# Fitting a nanobody to a LysR-type helical surface

How does a binder grip a surface where greasy side chains sit among lysines? The target, an HTH LysR-type domain-containing protein from an unclassified Acinetobacter, poses that problem. Its helices present methionines, a leucine and aromatic rings, with positive charges close by.

Target sequence: MDRNLQFLAPLNGINEKRLRYFYTVMMFGSMRKAADILNIEQSAMSRQIQLFESELKINLFKRKGRHIIPTEAAYLVLEYFKENKNRENELFDSLT

Starting nanobody: EVQLVESGGGLVQAGGSLRLSCVASGITISNGAMAWYRQPPGNERDWVATIFDGSTYYADSVKGRFTVSRDNAKNTLYLQMNSLEPEDTATYYCWDEDNIIWGQGTLVTVSS

Co-folded model of the target and the binder:
Amino acid sequence: MDRNLQFLAPLNGINEKRLRYFYTVMMFGSMRKAADILNIEQSAMSRQIQLFESELKINLFKRKGRHIIPTEAAYLVLEYFKENKNRENELFDSLT
Amino acid sequence: EVQLVESGGGLVQAGGSLRLSCVASGITISNGAMAWYRQPPGNERDWVATIFDGSTYYADSVKGRFTVSRDNAKNTLYLQMNSLEPEDTATYYCWDEDNIIWGQGTLVTVSS
Repeated sequence: MDRNLQFLAPLNGINEKRLRYFYTVMMFGSMRKAADILNIEQSAMSRQIQLFESELKINLFKRKGRHIIPTEAAYLVLEYFKENKNRENELFDSLT
Repeated sequence: EVQLVESGGGLVQAGGSLRLSCVASGITISNGAMAWYRQPPGNERDWVATIFDGSTYYADSVKGRFTVSRDNAKNTLYLQMNSLEPEDTATYYCWDEDNIIWGQGTLVTVSS
């Protein structure tokens, strides 16, 4: 049985705002830089990531010293975001 | 179909330099964010640098030594790595925001 299969299961009903926050942290490599890009406080960004992890019941980041690094689950969530973006593009193309 | 291919990795002595390339095909690299990540042996992938809307962003560990840039005419993302240190040893991956796609990676080994 593959380890951590549980982290793959519960992506239905994902909060779009928190997914965007997570995506921005992945893109810019830190809570601080992501918060700056989204024009919010770093503490608000950190809270939104914690809420997203709680919502998904998985750990997306782990602490290494004063830095965070993505877990394997974080990369799987990125793939989910890609799939959703592709589906949206396909729908929009069909409407035009 | 969309594809990113990294190249330019290799063995280099500490203090040396390398330039990595990430060639995109099936898309035009544009206004979206593109990033470099690296995965040291036995560790998780971690963020290195991002270019977005003409601005560049760097991890603290590489700031001042690495430079990310983009050449639209060649559809290529670059990472210039100077003053390399053994802790920079890793497989380097490029990543494209618009398509959420990774390259296959290029190995950089820095000997002491």

The structures here are modeled, so every effect on binding is a prediction rather than a measurement. Residues are numbered sequentially along each chain, not by an antibody scheme. Each step makes substitutions in the nanobody and is compared with the working design, the best so far.

## CDR3 and the target helices

Step 1. What do W95R and D98Q do together? In CDR3, W95 rests on target M27 and L78, while D98 makes a backbone hydrogen bond with target K85.

Prediction: The pair ranks worse, and no reliable pose emerges. Arginine may suit that nonpolar patch poorly, though the two effects cannot be separated.

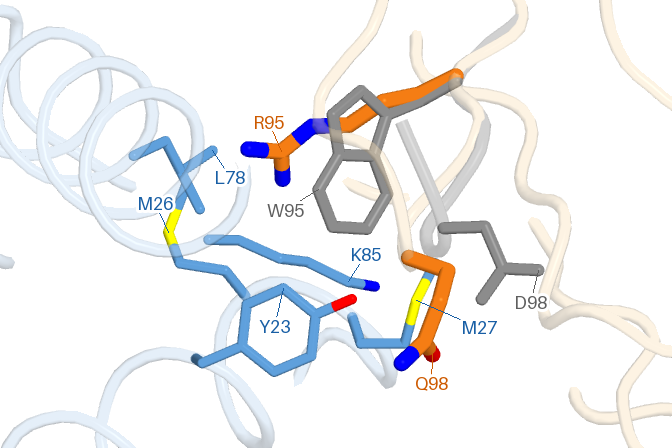
W95R and D98Q overlaid on the earlier pose near target Y23, M26, M27, L78 and K85, with old side chains gray, new ones orange and target residues blue. Only one of the repeated predictions is pictured each time, with dashes for its possible hydrogen bonds; the text follows the consensus of the predictions, so the two can differ.

## CDR1 and CDR2 around target M27 and F28

Step 2. What about F52Y, which adds a hydroxyl to a CDR2 ring lying against target F28?

Prediction: The calculation favors it, and Y52 joins the working design. The ring still meets F28 and finds no new partner, so the contacts leave the gain unexplained.

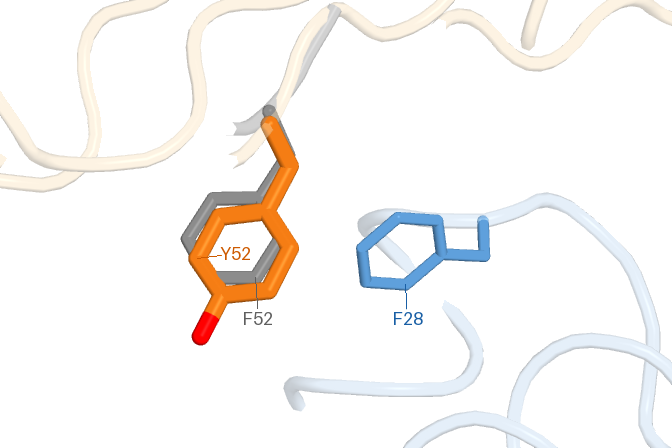
F52Y beside target F28.

Step 3. How does A35V fare in CDR1, where alanine has no consistent contact with the target?

Prediction: It ranks better and is kept. Valine reaches target M27, and its extra methyl groups probably fill space beside the methionine.

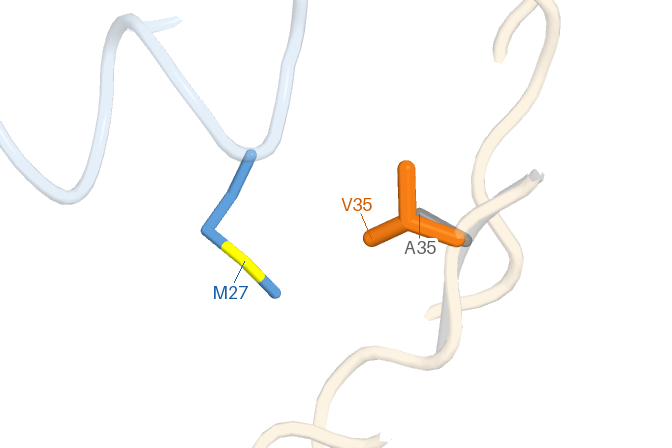
A35V beside target M27.

Step 4. What happens with T50M and Y57V in CDR2? T50 hydrogen-bonds to the backbone of target M27 and touches F28, while Y57 covers target F28 and I37.

Prediction: The pair is strongly disfavored, with no dependable placement on the target. Methionine lacks threonine's hydroxyl and valine offers less surface than tyrosine; either loss could matter.

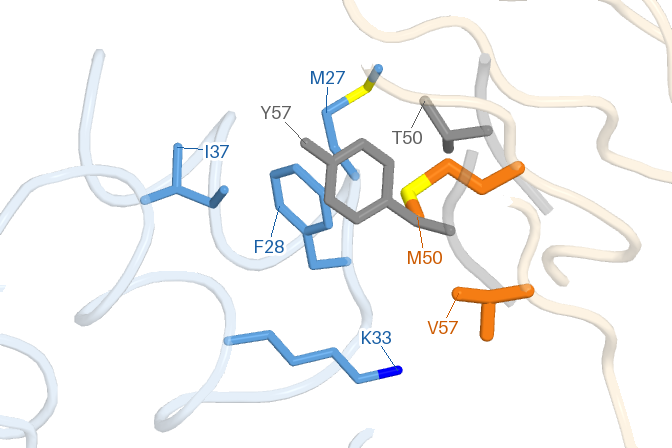
T50M and Y57V with target M27, F28, K33 and I37.

Step 5. With V35 in place, what does Y52F do to the ring resting on target F28?

Prediction: The ranking hardly moves, and Y52 stays. Phenylalanine keeps the F28 contact, while binder W95 loses one with target Y23. Given step 2, the hydroxyl's value seems to depend on context.

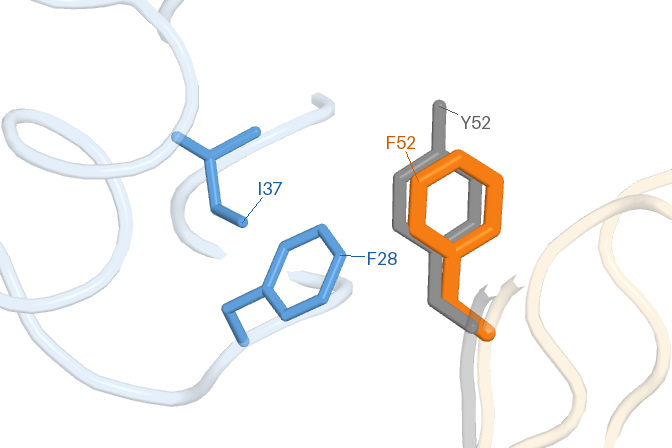
Y52F with target F28 and I37.

## The span from target F28 to K82

Step 6. How do T50W and W95Y fare together? T50 bonds to the target's M27 backbone and touches F28; W95 contacts target Y23, M27 and L78.

Prediction: They rank far worse, and the model cannot settle on a pose. Tryptophan may crowd threonine's spot, and tyrosine may cover less than W95 does, but neither is tested alone.

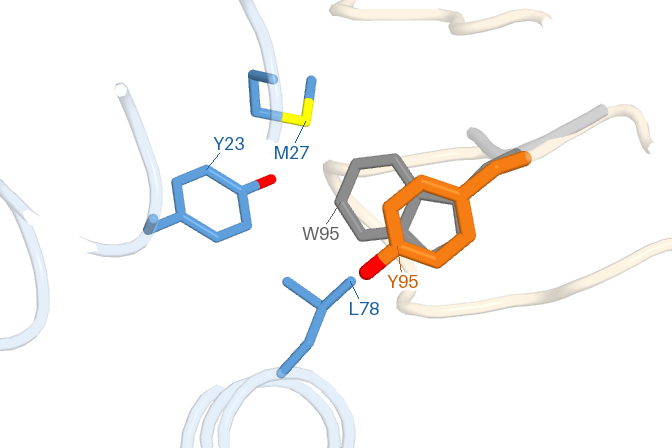
W95Y overlaid on the earlier pose with target Y23, M27 and L78.

Step 7. What does I100L change? This CDR3 isoleucine lies against target F81, K82 and K85, and makes a backbone hydrogen bond with K82.

Prediction: The two rank about level, so I100 remains. Leucine loses F81 but retains the hydrogen bond and both lysine contacts. A similar hydrophobe apparently serves, perhaps because lysine's long stem is itself nonpolar.

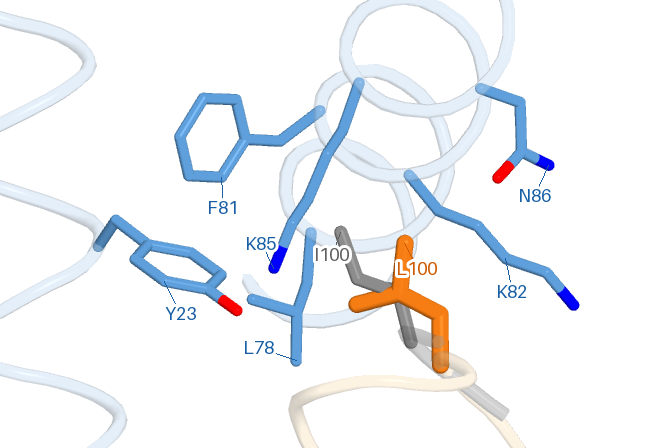
I100L among target Y23, L78, F81, K82, K85 and N86.

Step 8. What follows from W95I alone, replacing the ring that spans target Y23, M27 and L78?

Prediction: The calculation disfavors it. Isoleucine only grazes M27, and binder W47 loses its hydrogen bond to that residue's backbone. Binder E97 gains a backbone hydrogen bond with target Y23, and I100 reaches target L78, but these apparently cannot replace the broad indole ring.

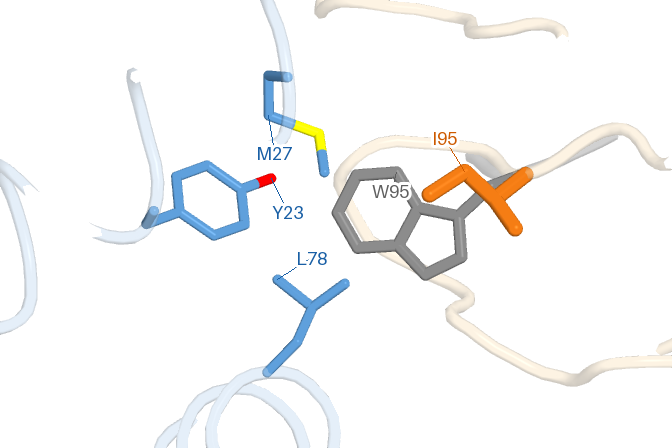
W95I with target Y23, M27 and L78.

## The F28 patch and its neighbors

Step 9. What does Y52W bring to the position that leans on target F28?

Prediction: The ranking is essentially unchanged, and tyrosine stays. Tryptophan touches target I37 as well as F28, but the extra reach earns nothing evident.

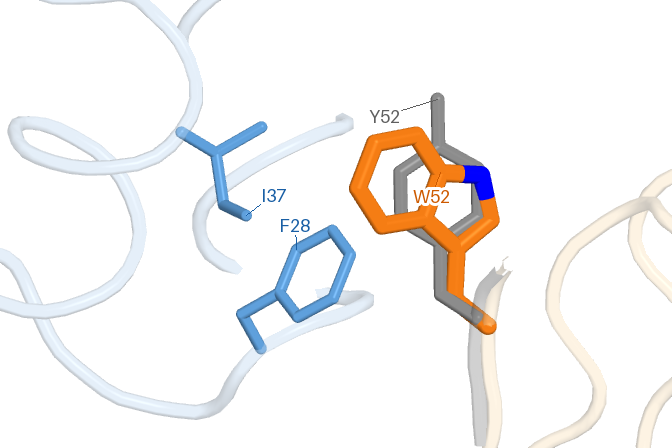
Y52W with target F28 and I37.

Step 10. What about V35I with Y52D? V35 contacts target M27, and Y52 contacts target F28.

Prediction: This combination ranks far worse. I35 still meets M27, but D52 scarcely reaches F28. Binder W95 loses target Y23, while binder R45 gains a salt bridge to target E72. Trading a ring for a charge beside F28 is the likelier cause, although V35I may contribute.

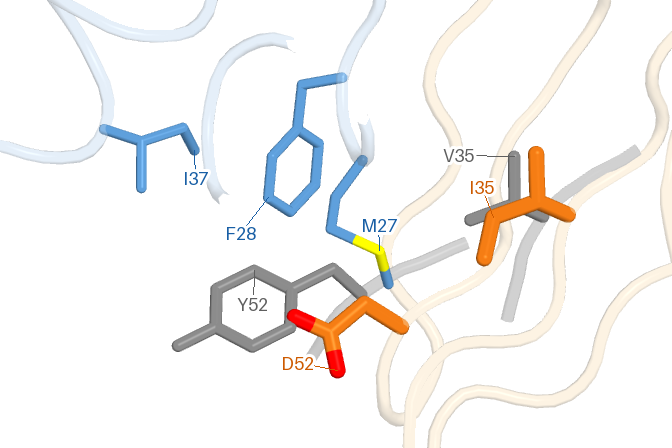
Y52D and V35I with target M27, F28 and I37.

Step 11. How does T50E fare alone, where threonine bonds to the target's M27 backbone and touches F28?

Prediction: It is heavily disfavored and yields no trustworthy pose. Methionine, tryptophan and glutamate are all larger than threonine and lack its hydroxyl, suggesting a tight spot suited to a small hydrogen-bond donor. Only glutamate is tested by itself.

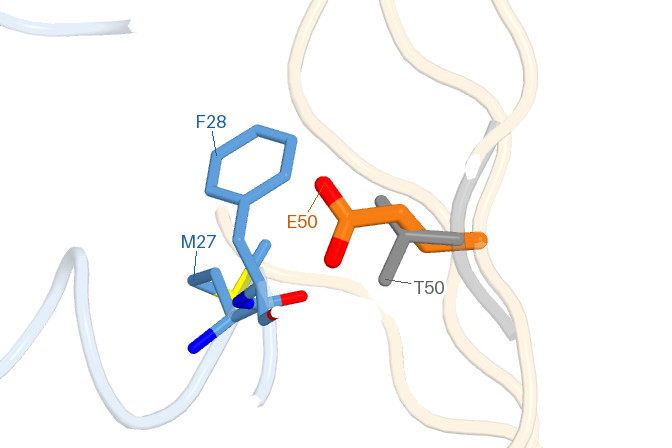
T50E overlaid on the earlier pose with target M27 and F28.

## Target Y23 and the edge of CDR2

Step 12. What does E97V do in CDR3, where the working design's glutamate lies against target Y23 and M27?

Prediction: It ranks better, and V97 is carried forward. Valine keeps both contacts, plausibly without the cost of partly burying a charge. Elsewhere, binder W95 gains target M26, and D98 regains its backbone hydrogen bond with target K85. Binder Y37 shifts from target Y75 to P70, and V35 loses its firm contact with M27.

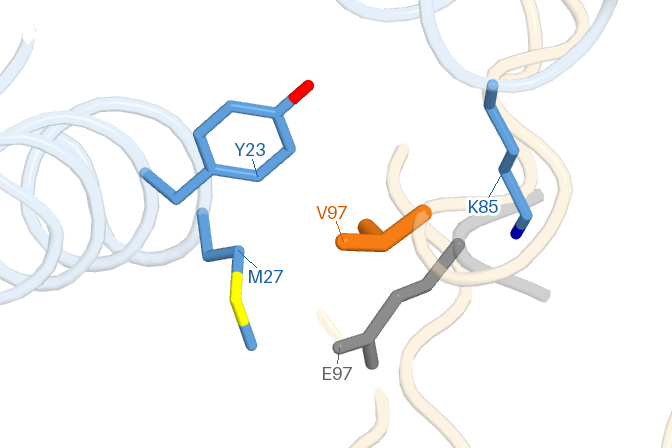
E97V with target Y23, M27 and K85.

Step 13. What comes of S55K, at a CDR2 serine with no lasting target contact?

Prediction: There is no real difference, and serine is retained. Lysine finds no stable partner either, so the position probably lies outside the interface.

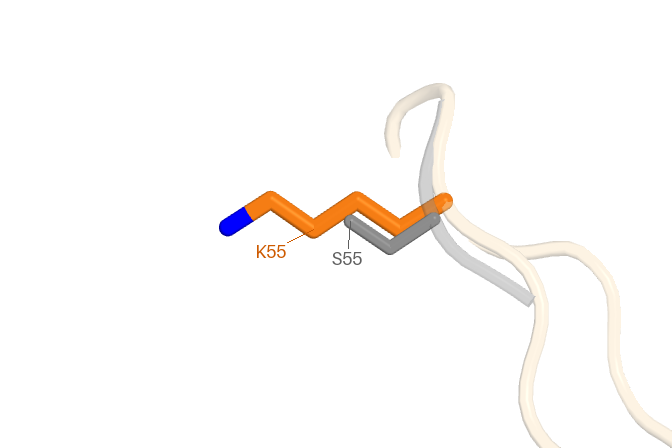
S55K, with no target residue close enough to draw.

## CDR3 along target L78, K82 and K85

Step 14. How do W95F and I101E combine? W95 now contacts target M26, M27 and L78, while I101 in CDR3 just brushes target K82.

Prediction: The variant ranks worse. E101 forms a salt bridge with K82, but F95 only skims L78, and binder V97 loses target Y23. As in step 8, a smaller residue at 95 covers less, which may outweigh any benefit from the charge pair.

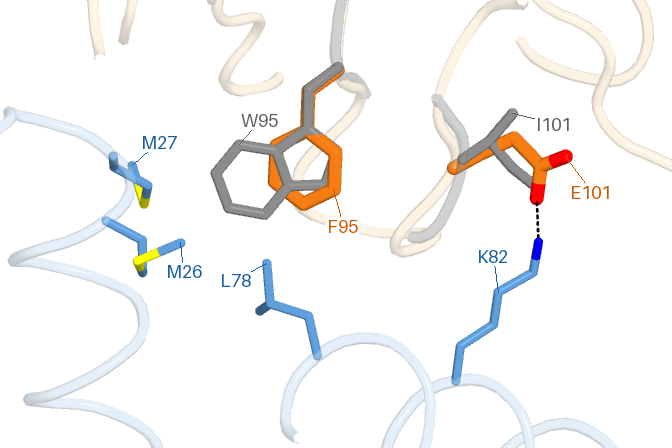
W95F and I101E with target M26, M27, L78 and K82.

Step 15. What happens with D98T and I100E? D98 has its backbone hydrogen bond with target K85, and I100 nestles among target Y23, L78, F81 and K82.

Prediction: The calculation strongly disfavors the pair and gives no credible pose. A carboxylate among those largely nonpolar neighbors is a plausible cause, though it is not isolated here.

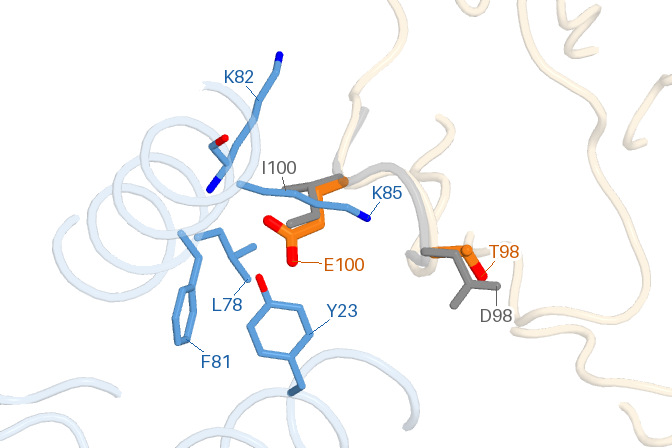
I100E and D98T overlaid on the earlier pose with target Y23, L78, F81, K82 and K85.

Step 16. What does I100D do alone, replacing the isoleucine that contacts target Y23, L78, F81 and K82?

Prediction: It ranks far worse. Aspartate hydrogen-bonds to Y23 and still touches Y23 and K82, but loses L78 and F81, while binder V97 loses Y23. Together with steps 7 and 15, this suggests that nonpolar bulk matters more here than a charge opposite the nearby lysines.

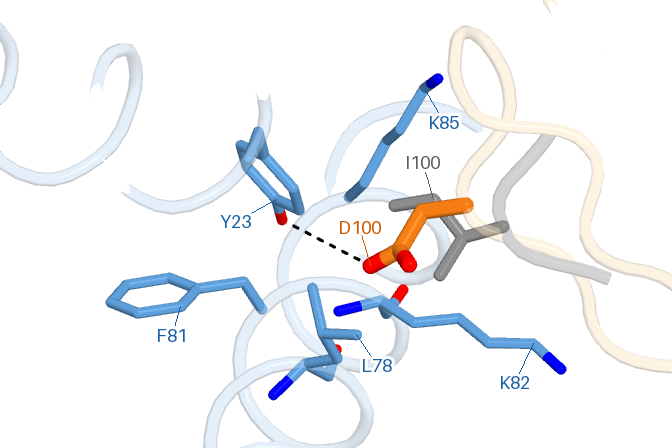
I100D with target Y23, L78, F81, K82 and K85.

Step 17. How do V35A and D98T fare together? V35 now only grazes target M27, and D98 holds its backbone hydrogen bond with target K85.

Prediction: The pair is favored, and both enter the working design. A35 has no consistent target contact, and T98 only brushes target Y23 and K85. Binder I100 gains a backbone hydrogen bond with target K82, while Y37 loses target P70. These shifts do not clearly explain the gain, and neither substitution can take sole credit. Threonine's acceptance here does point toward I100E as the trouble in step 15.

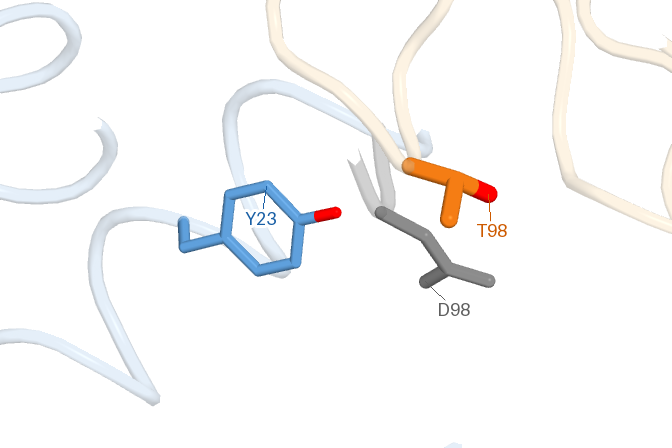
D98T beside target Y23.

## What this target wants

The best design overall comes from step 17 and carries F52Y, E97V and D98T, with position 35 back to alanine. It ranks far better than the starting nanobody, and its interface is modeled with confidence.

Final nanobody: EVQLVESGGGLVQAGGSLRLSCVASGITISNGAMAWYRQPPGNERDWVATIYDGSTYYADSVKGRFTVSRDNAKNTLYLQMNSLEPEDTATYYCWDVTNIIWGQGTLVTVSS

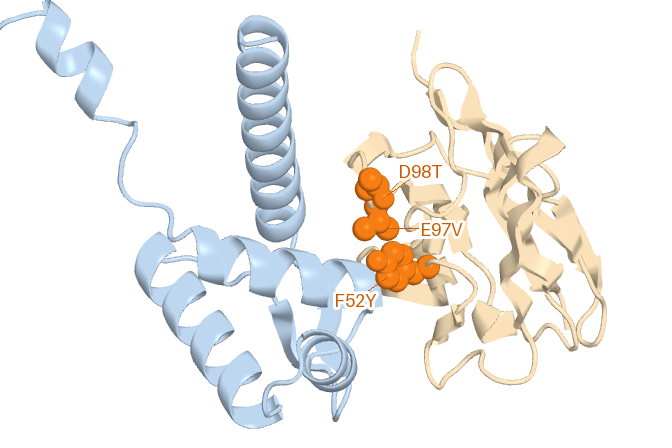
The whole final complex, with the target pale blue, the binder pale orange and side chains that differ from the start as orange spheres.

The predictions favor nonpolar cover from CDR3: a broad tryptophan at 95 over target M26 and L78, an uncharged valine at 97 against target Y23 and M27, and isoleucine or leucine at 100 beside target K82. In CDR2 they favor the small hydroxyl-bearing T50, bonded to the target's M27 backbone, and an aromatic residue at 52. The final Y52 rests on target M27, while Y57 covers target F28 and I37.

The framework also carries the modeled interface, though no step tests it. Binder Y37 bonds to the target's M26 backbone, E44 pairs with target K62, and D46 bonds to target H67. Binder W47 lies on target F28, G29 and K33, and R45 and W102 meet target Y75.

The calculation argues against shrinking W95, enlarging T50, or placing acids at 50, 100 and probably 52. Even with lysines close by, the predictions favor keeping this target's hydrophobic patches covered.